Reading a nanobody interface with YdaF, swap by swap

The target is YdaF, a putative ribosomal N-acetyltransferase from Actinomycetes. The site considered here spans helices, strands and loops, and mixes hydrophobic side chains with polar and charged ones.

Target sequence: MTWASGITAEHGEDHPGARRAGAPVARADKALSAPDAEWHAVRMEPFVLSNEHVHLAMPTAADVDRITELCQGAEIAAWTTVPSPYTRADAAAFIEEVVPESWRTGRGNTWAVRRPDAPEGPVLGMVGLAMDTSPTPEKSAEIGYWLAPEARGEGLMTEAGRIVTDWAFDDEGLGLARMVWTAFTGNWASRRVAWRLGFRVEGTVRGFGVQRGVRRDAWIGTLLAGDPREPVEPWPSAEAGDRVGADAGAGEPAPRA

Starting binder, a nanobody of 119 residues: DVQLVESGGGLVQAGGSLRLSCAASSFTPSDLYSYWGRQAPGKGREWVSGIYSDGDSTVYASSVKGRFTISRDNAKNTLYLQMNNLKPEDTALYYCARQLRLRLFTFYWGQGTQVTVSS

Every structure and outcome here is computed, and none comes from a measurement of affinity. Residues are numbered sequentially along each chain, without an antibody scheme. Swaps are always in the binder, and each mutant is built from the running best and compared with it. That is initially the starting design, which has no reliable pose on the target.

Are T58S in CDR2 and L102Y in CDR3 bad news for predicted binding, with no dependable contacts to go on for either old residue? Yes, predicted binding suffers. The mutant cannot be placed reliably either, so contacts offer no explanation, and neither swap can be blamed alone.

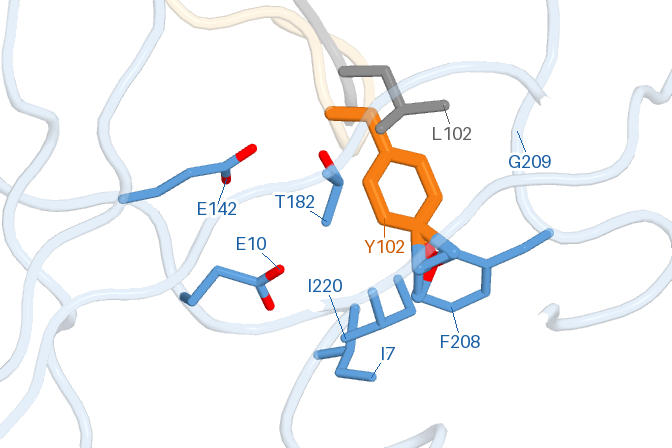
L102Y is shown near target Glu142, Thr182 and Phe208, with the old side chain gray, the new one orange and target residues blue. Only one of the repeated predictions is pictured each time, with dashes for its possible hydrogen bonds; the text follows the consensus of the predictions, so the two can differ.

True or false: S26A, at a CDR1 serine whose contacts are equally uncertain, strengthens modelled binding? False; the prediction is essentially unchanged. The pose remains unresolved without the hydroxyl, and the start stays the running best.

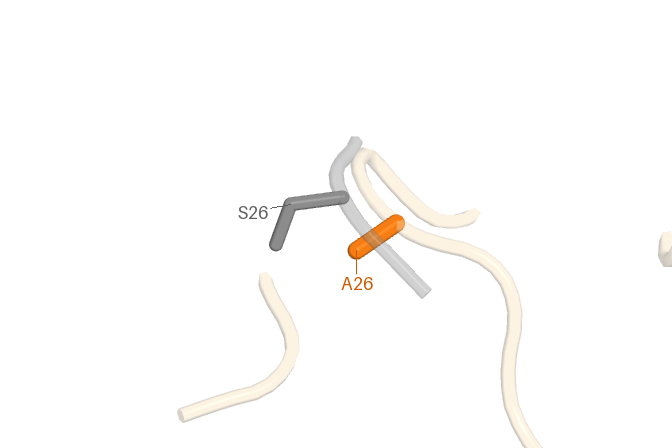
S26A is shown with the old binder laid onto the new pose and no target residue near enough to draw.

If you introduce L102I and T106S, both in CDR3 and neither with known partners, does predicted binding go down? No, it goes up, and this mutant becomes the running best. A pose emerges in which binder Ile102 rests against target Phe184 and Phe208. Binder Ser106 hydrogen-bonds to target Thr81 and to the backbone of Thr81 and Val82. Hydrophobic packing and polar bonds plausibly anchor the loop together, though the credit cannot be divided.

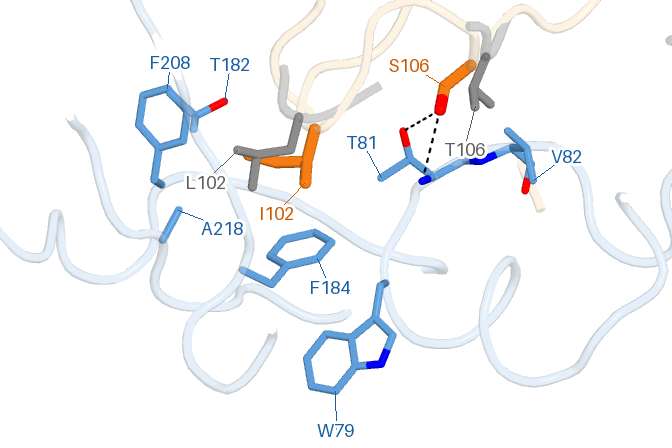
L102I and T106S are shown with target Thr81, Val82, Phe184 and Phe208.

How does R103H change predicted affinity, given that this CDR3 arginine only grazes target Thr81 and Glu142? It probably raises it greatly, and the swap is carried forward. The histidine lies against target Thr80, the pose shifts, and binder Trp47 meets target Thr105. The long, charged arginine may have been hard to accommodate for the little it contributed.

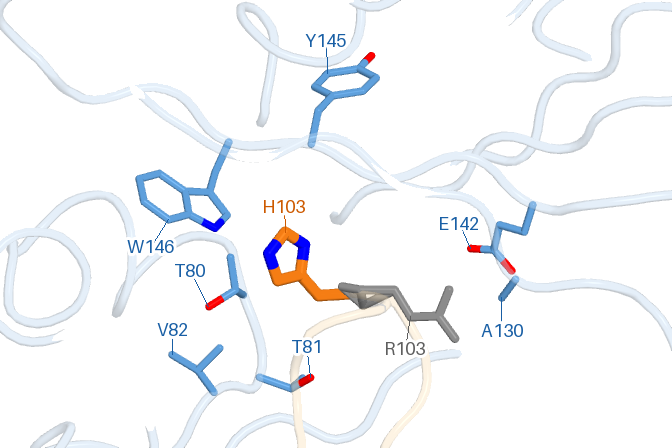
R103H is shown with target Thr80, Thr81, Glu142 and Tyr145.

Is S106M bad news, when the serine hydrogen-bonds to target Thr81 and the Val82 backbone? Yes, computed binding suffers. Methionine touches both residues but makes neither bond. In the shifted pose, binder Arg101 also loses its backbone bond to target Thr81, although binder Phe105 gains target Gly128. A small hydroxyl group seems to suit this target loop better than hydrophobic bulk.

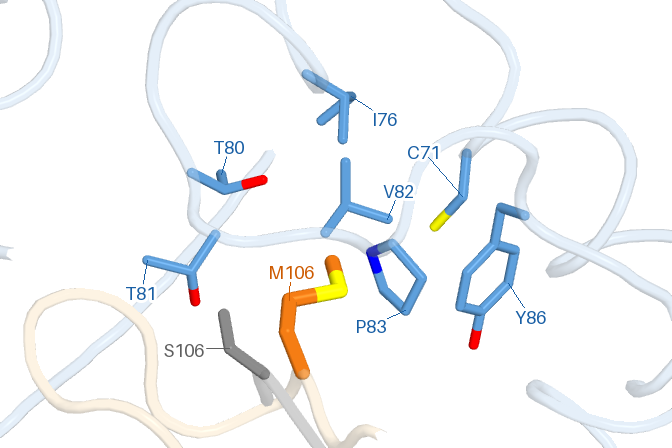
S106M is shown with target Thr81, Val82 and Pro83.

True or false: Y52H, replacing a CDR2 tyrosine that leans on target Arg107 and Thr133, strengthens predicted binding? False; it gets much weaker. The mutant has no trustworthy pose from which to read contacts. Perhaps the smaller, more polar ring cannot replace the broad face that tyrosine offers the arginine.

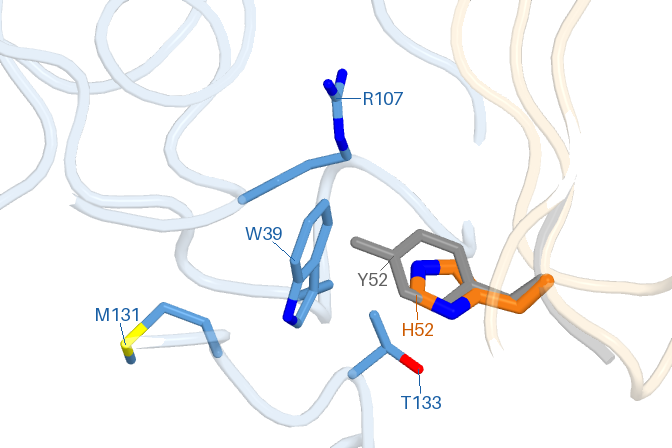
Y52H is shown laid onto the earlier design's pose, near target Arg107 and Thr133.

Binder Arg101 in CDR3 touches target Phe208 and bonds through its own backbone to target Thr81. If you introduce R101G, does modelled binding go down? Yes, it drops. Glycine merely brushes Thr81, and its binder neighbours Leu100 and Ile102 lose target Thr81 and Gly209, respectively. Removing the side chain probably costs packing and loosens the loop.

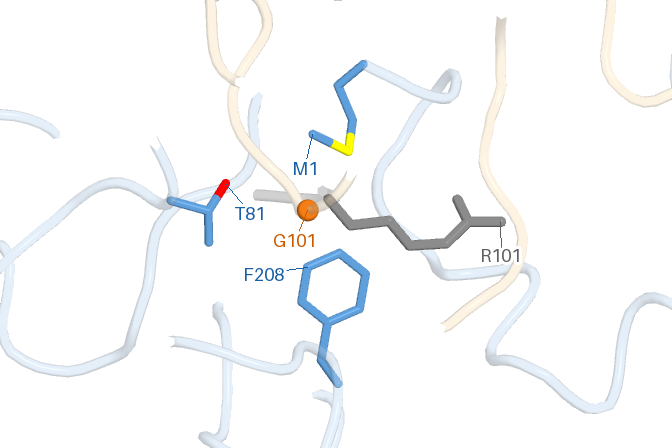
R101G is shown with target Met1, Thr81 and Phe208.

How does I102M change predicted affinity, where isoleucine contacts target Ala183, Phe184, Phe208 and Gly209? It probably leaves it unchanged, so isoleucine stays. Methionine keeps those partners and adds target Thr182 and Ala218, while binder Arg45 trades its salt bridge with target Glu97 for simple packing. Either hydrophobic side chain appears to satisfy this patch.

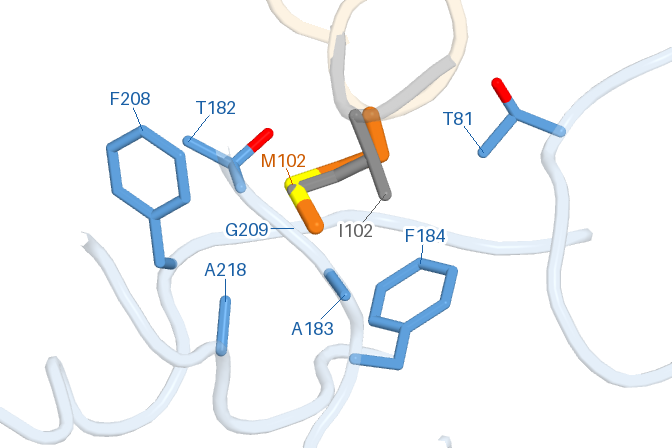
I102M is shown with target Thr182, Phe184, Phe208 and Ala218.

Is R101Y bad news, putting a ring in place of the arginine that meets target Thr81 and Phe208? Yes, predicted binding suffers badly. Tyrosine touches target Thr81 and Val210, but the backbone bond disappears and binder Ile102 leaves target Phe184. Bulk alone apparently cannot hold the loop as arginine does.

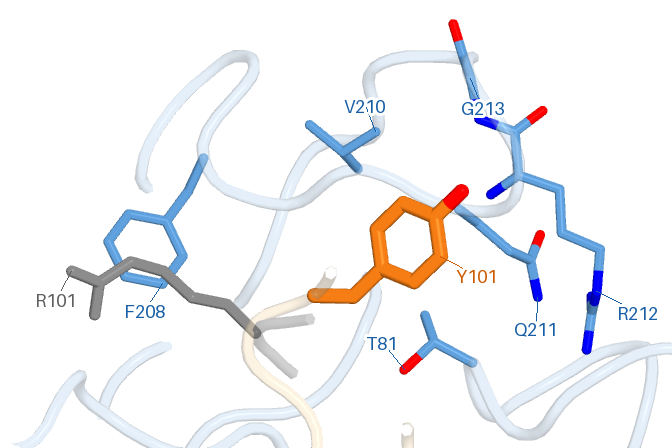
R101Y is shown with target Thr81, Phe208 and Val210.

Binder Leu100 in CDR3 rests on target Thr81, while binder Arg101 engages Thr81 and Phe208. True or false: L100E with R101G strengthens computed binding? False; it gets much weaker. Glutamate reaches target Val210 and bonds to the backbone of target Arg212 and Gly213, while glycine has no lasting partner. The pair fares worse than R101G alone, suggesting that glutamate adds harm, perhaps by drawing the loop away from Thr81.

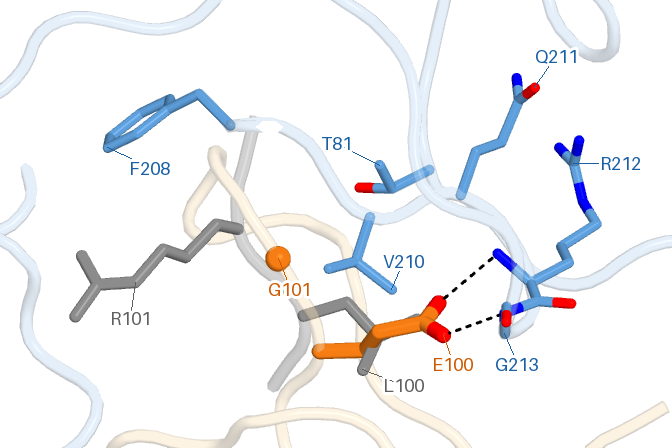
L100E and R101G are shown with target Thr81, Val210, Arg212 and Gly213.

If you introduce H103G, removing the ring that lies against target Thr80, does predicted binding go down? No, it goes up, and this mutant becomes the running best. Glycine only skims target Met1, Thr2 and Ala257, and binder Ile102 loses target Gly209, so contacts do not explain the gain. The loop may benefit from less crowding or more backbone freedom.

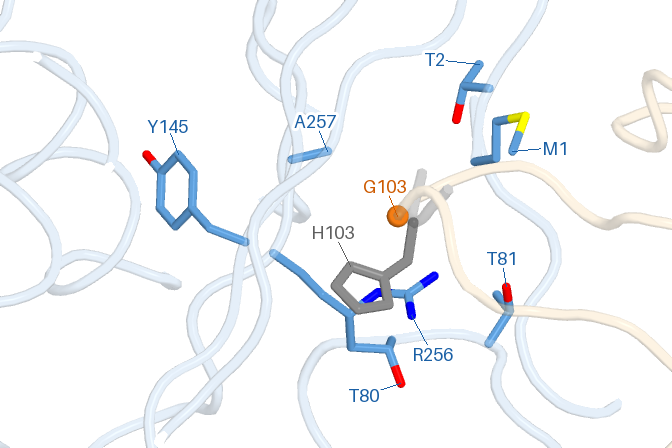
H103G is shown with target Met1, Thr2, Thr80 and Ala257.

How does I102T change predicted affinity, with isoleucine now against target Phe184 and Phe208? It probably lowers it sharply. Threonine touches target Phe208 and Gly209 but misses Phe184. A shorter, polar side chain is likely a poor match for these aromatic rings.

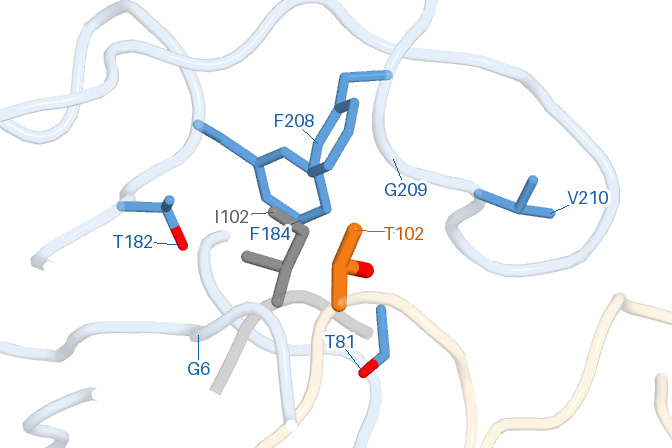
I102T is shown with target Phe184, Phe208 and Gly209.

Is L32W bad news, at a CDR1 leucine with no consistent target contact? No, the prediction is neutral, and leucine stays. Tryptophan reaches target Asp132, and binder Arg101 gains a salt bridge with target Glu142. These additions bring no evident benefit, suggesting that this position is peripheral.

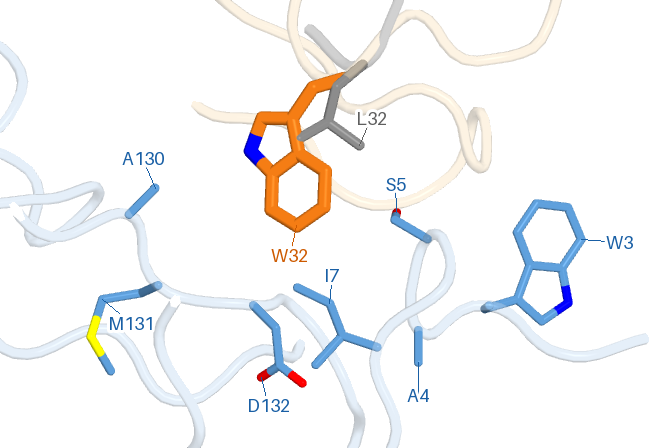
L32W is shown with target Trp3, Ile7 and Asp132.

Binder Tyr35 in CDR1 hydrogen-bonds to target Glu97 and packs against it and Val98, while binder Arg101 holds target Thr81 and Phe208. True or false: Y35H with R101S strengthens modelled binding? False; it gets much weaker. Histidine keeps only the hydrogen bond, and serine scarcely reaches Thr81. Binder Leu100, Ile102 and Leu104 each lose a partner. This resembles the loop disturbance after other Arg101 swaps, but either change could contribute.

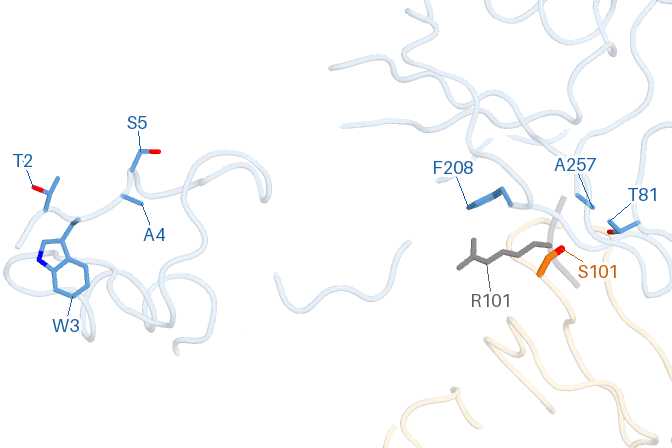
R101S is shown with target Thr81 and Phe208.

If you introduce L32Y and L100E, replacing one leucine without a steady partner and another that rests on target Thr81, does predicted binding go down? Yes, it drops. Tyrosine meets target Gly6, Ile7 and Thr8, and glutamate still touches Thr81, but binder Arg45 loses its salt bridge to target Glu97. A charge at position 100 may be costly, although the swaps cannot be separated.

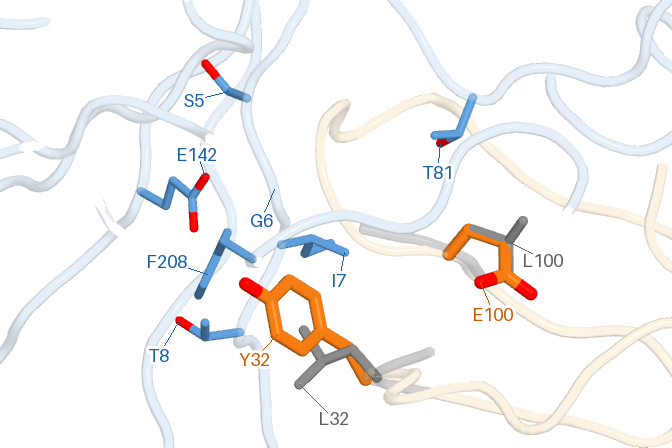
L32Y and L100E are shown with target Gly6, Ile7, Thr8 and Thr81.

How does Y52L change predicted affinity, where tyrosine lies against target Arg107? It probably lowers it greatly. Leucine touches target Thr133 instead, and binder Leu104 loses target Leu129 as the pose moves. Since histidine also fares badly here, the large aromatic ring seems to matter.

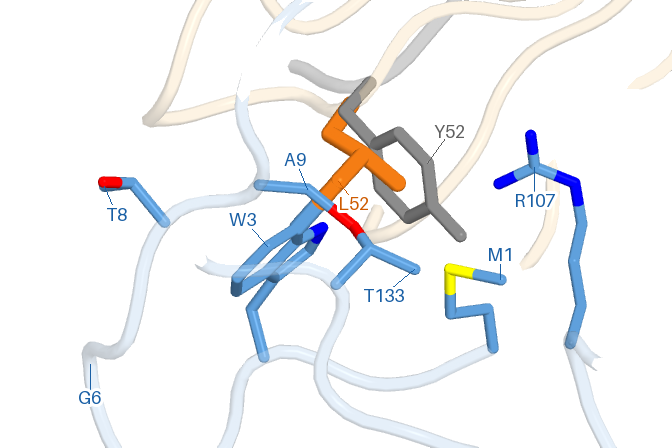
Y52L is shown with target Arg107 and Thr133.

The overall best is the H103G mutant, which differs from the start by L102I, R103G and T106S. It is predicted to bind far better than the start, with a confidently modelled interface.

Its sequence: DVQLVESGGGLVQAGGSLRLSCAASSFTPSDLYSYWGRQAPGKGREWVSGIYSDGDSTVYASSVKGRFTISRDNAKNTLYLQMNNLKPEDTALYYCARQLRIGLFSFYWGQGTQVTVSS

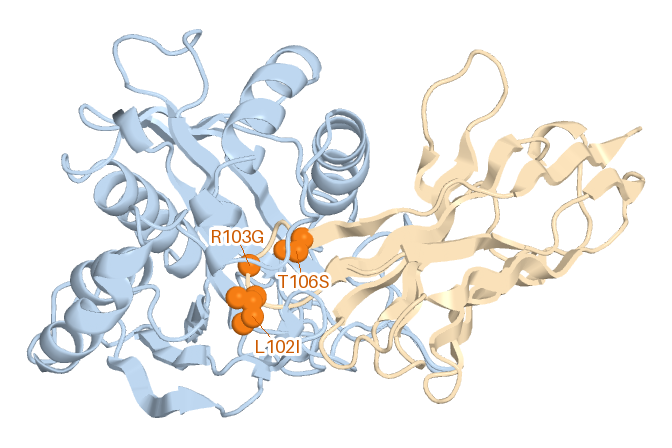
The whole final complex is shown with the target pale blue, the binder pale orange and the side chains that differ from the start as orange spheres.

The predictions favor an interface centred on CDR3. They prefer a hydrophobic isoleucine or methionine at binder position 102 against target Phe184 and Phe208, glycine at binder position 103, and serine at binder position 106 to bond with target Thr81 and Val82. Binder Leu100 and Arg101 appear to steady the loop at Thr81, while in CDR2 Tyr52 supplies a ring for target Arg107.

Other modelled contacts are never tested alone. Binder Leu104 and Phe105 lie on the target's strands around Gly144, and binder Phe107 and Trp109 meet target Phe94. Binder Tyr35, Arg45 and Tyr95 offer hydrogen bonds and a salt bridge to target Glu97.

In the binder, the predictions disfavor a small polar residue at 102, arginine at 103, methionine at 106, the tested replacements for Tyr52 and Arg101, and probably glutamate at 100. They favor preserving the loop's packing and hydrogen bonds over simply adding contacts.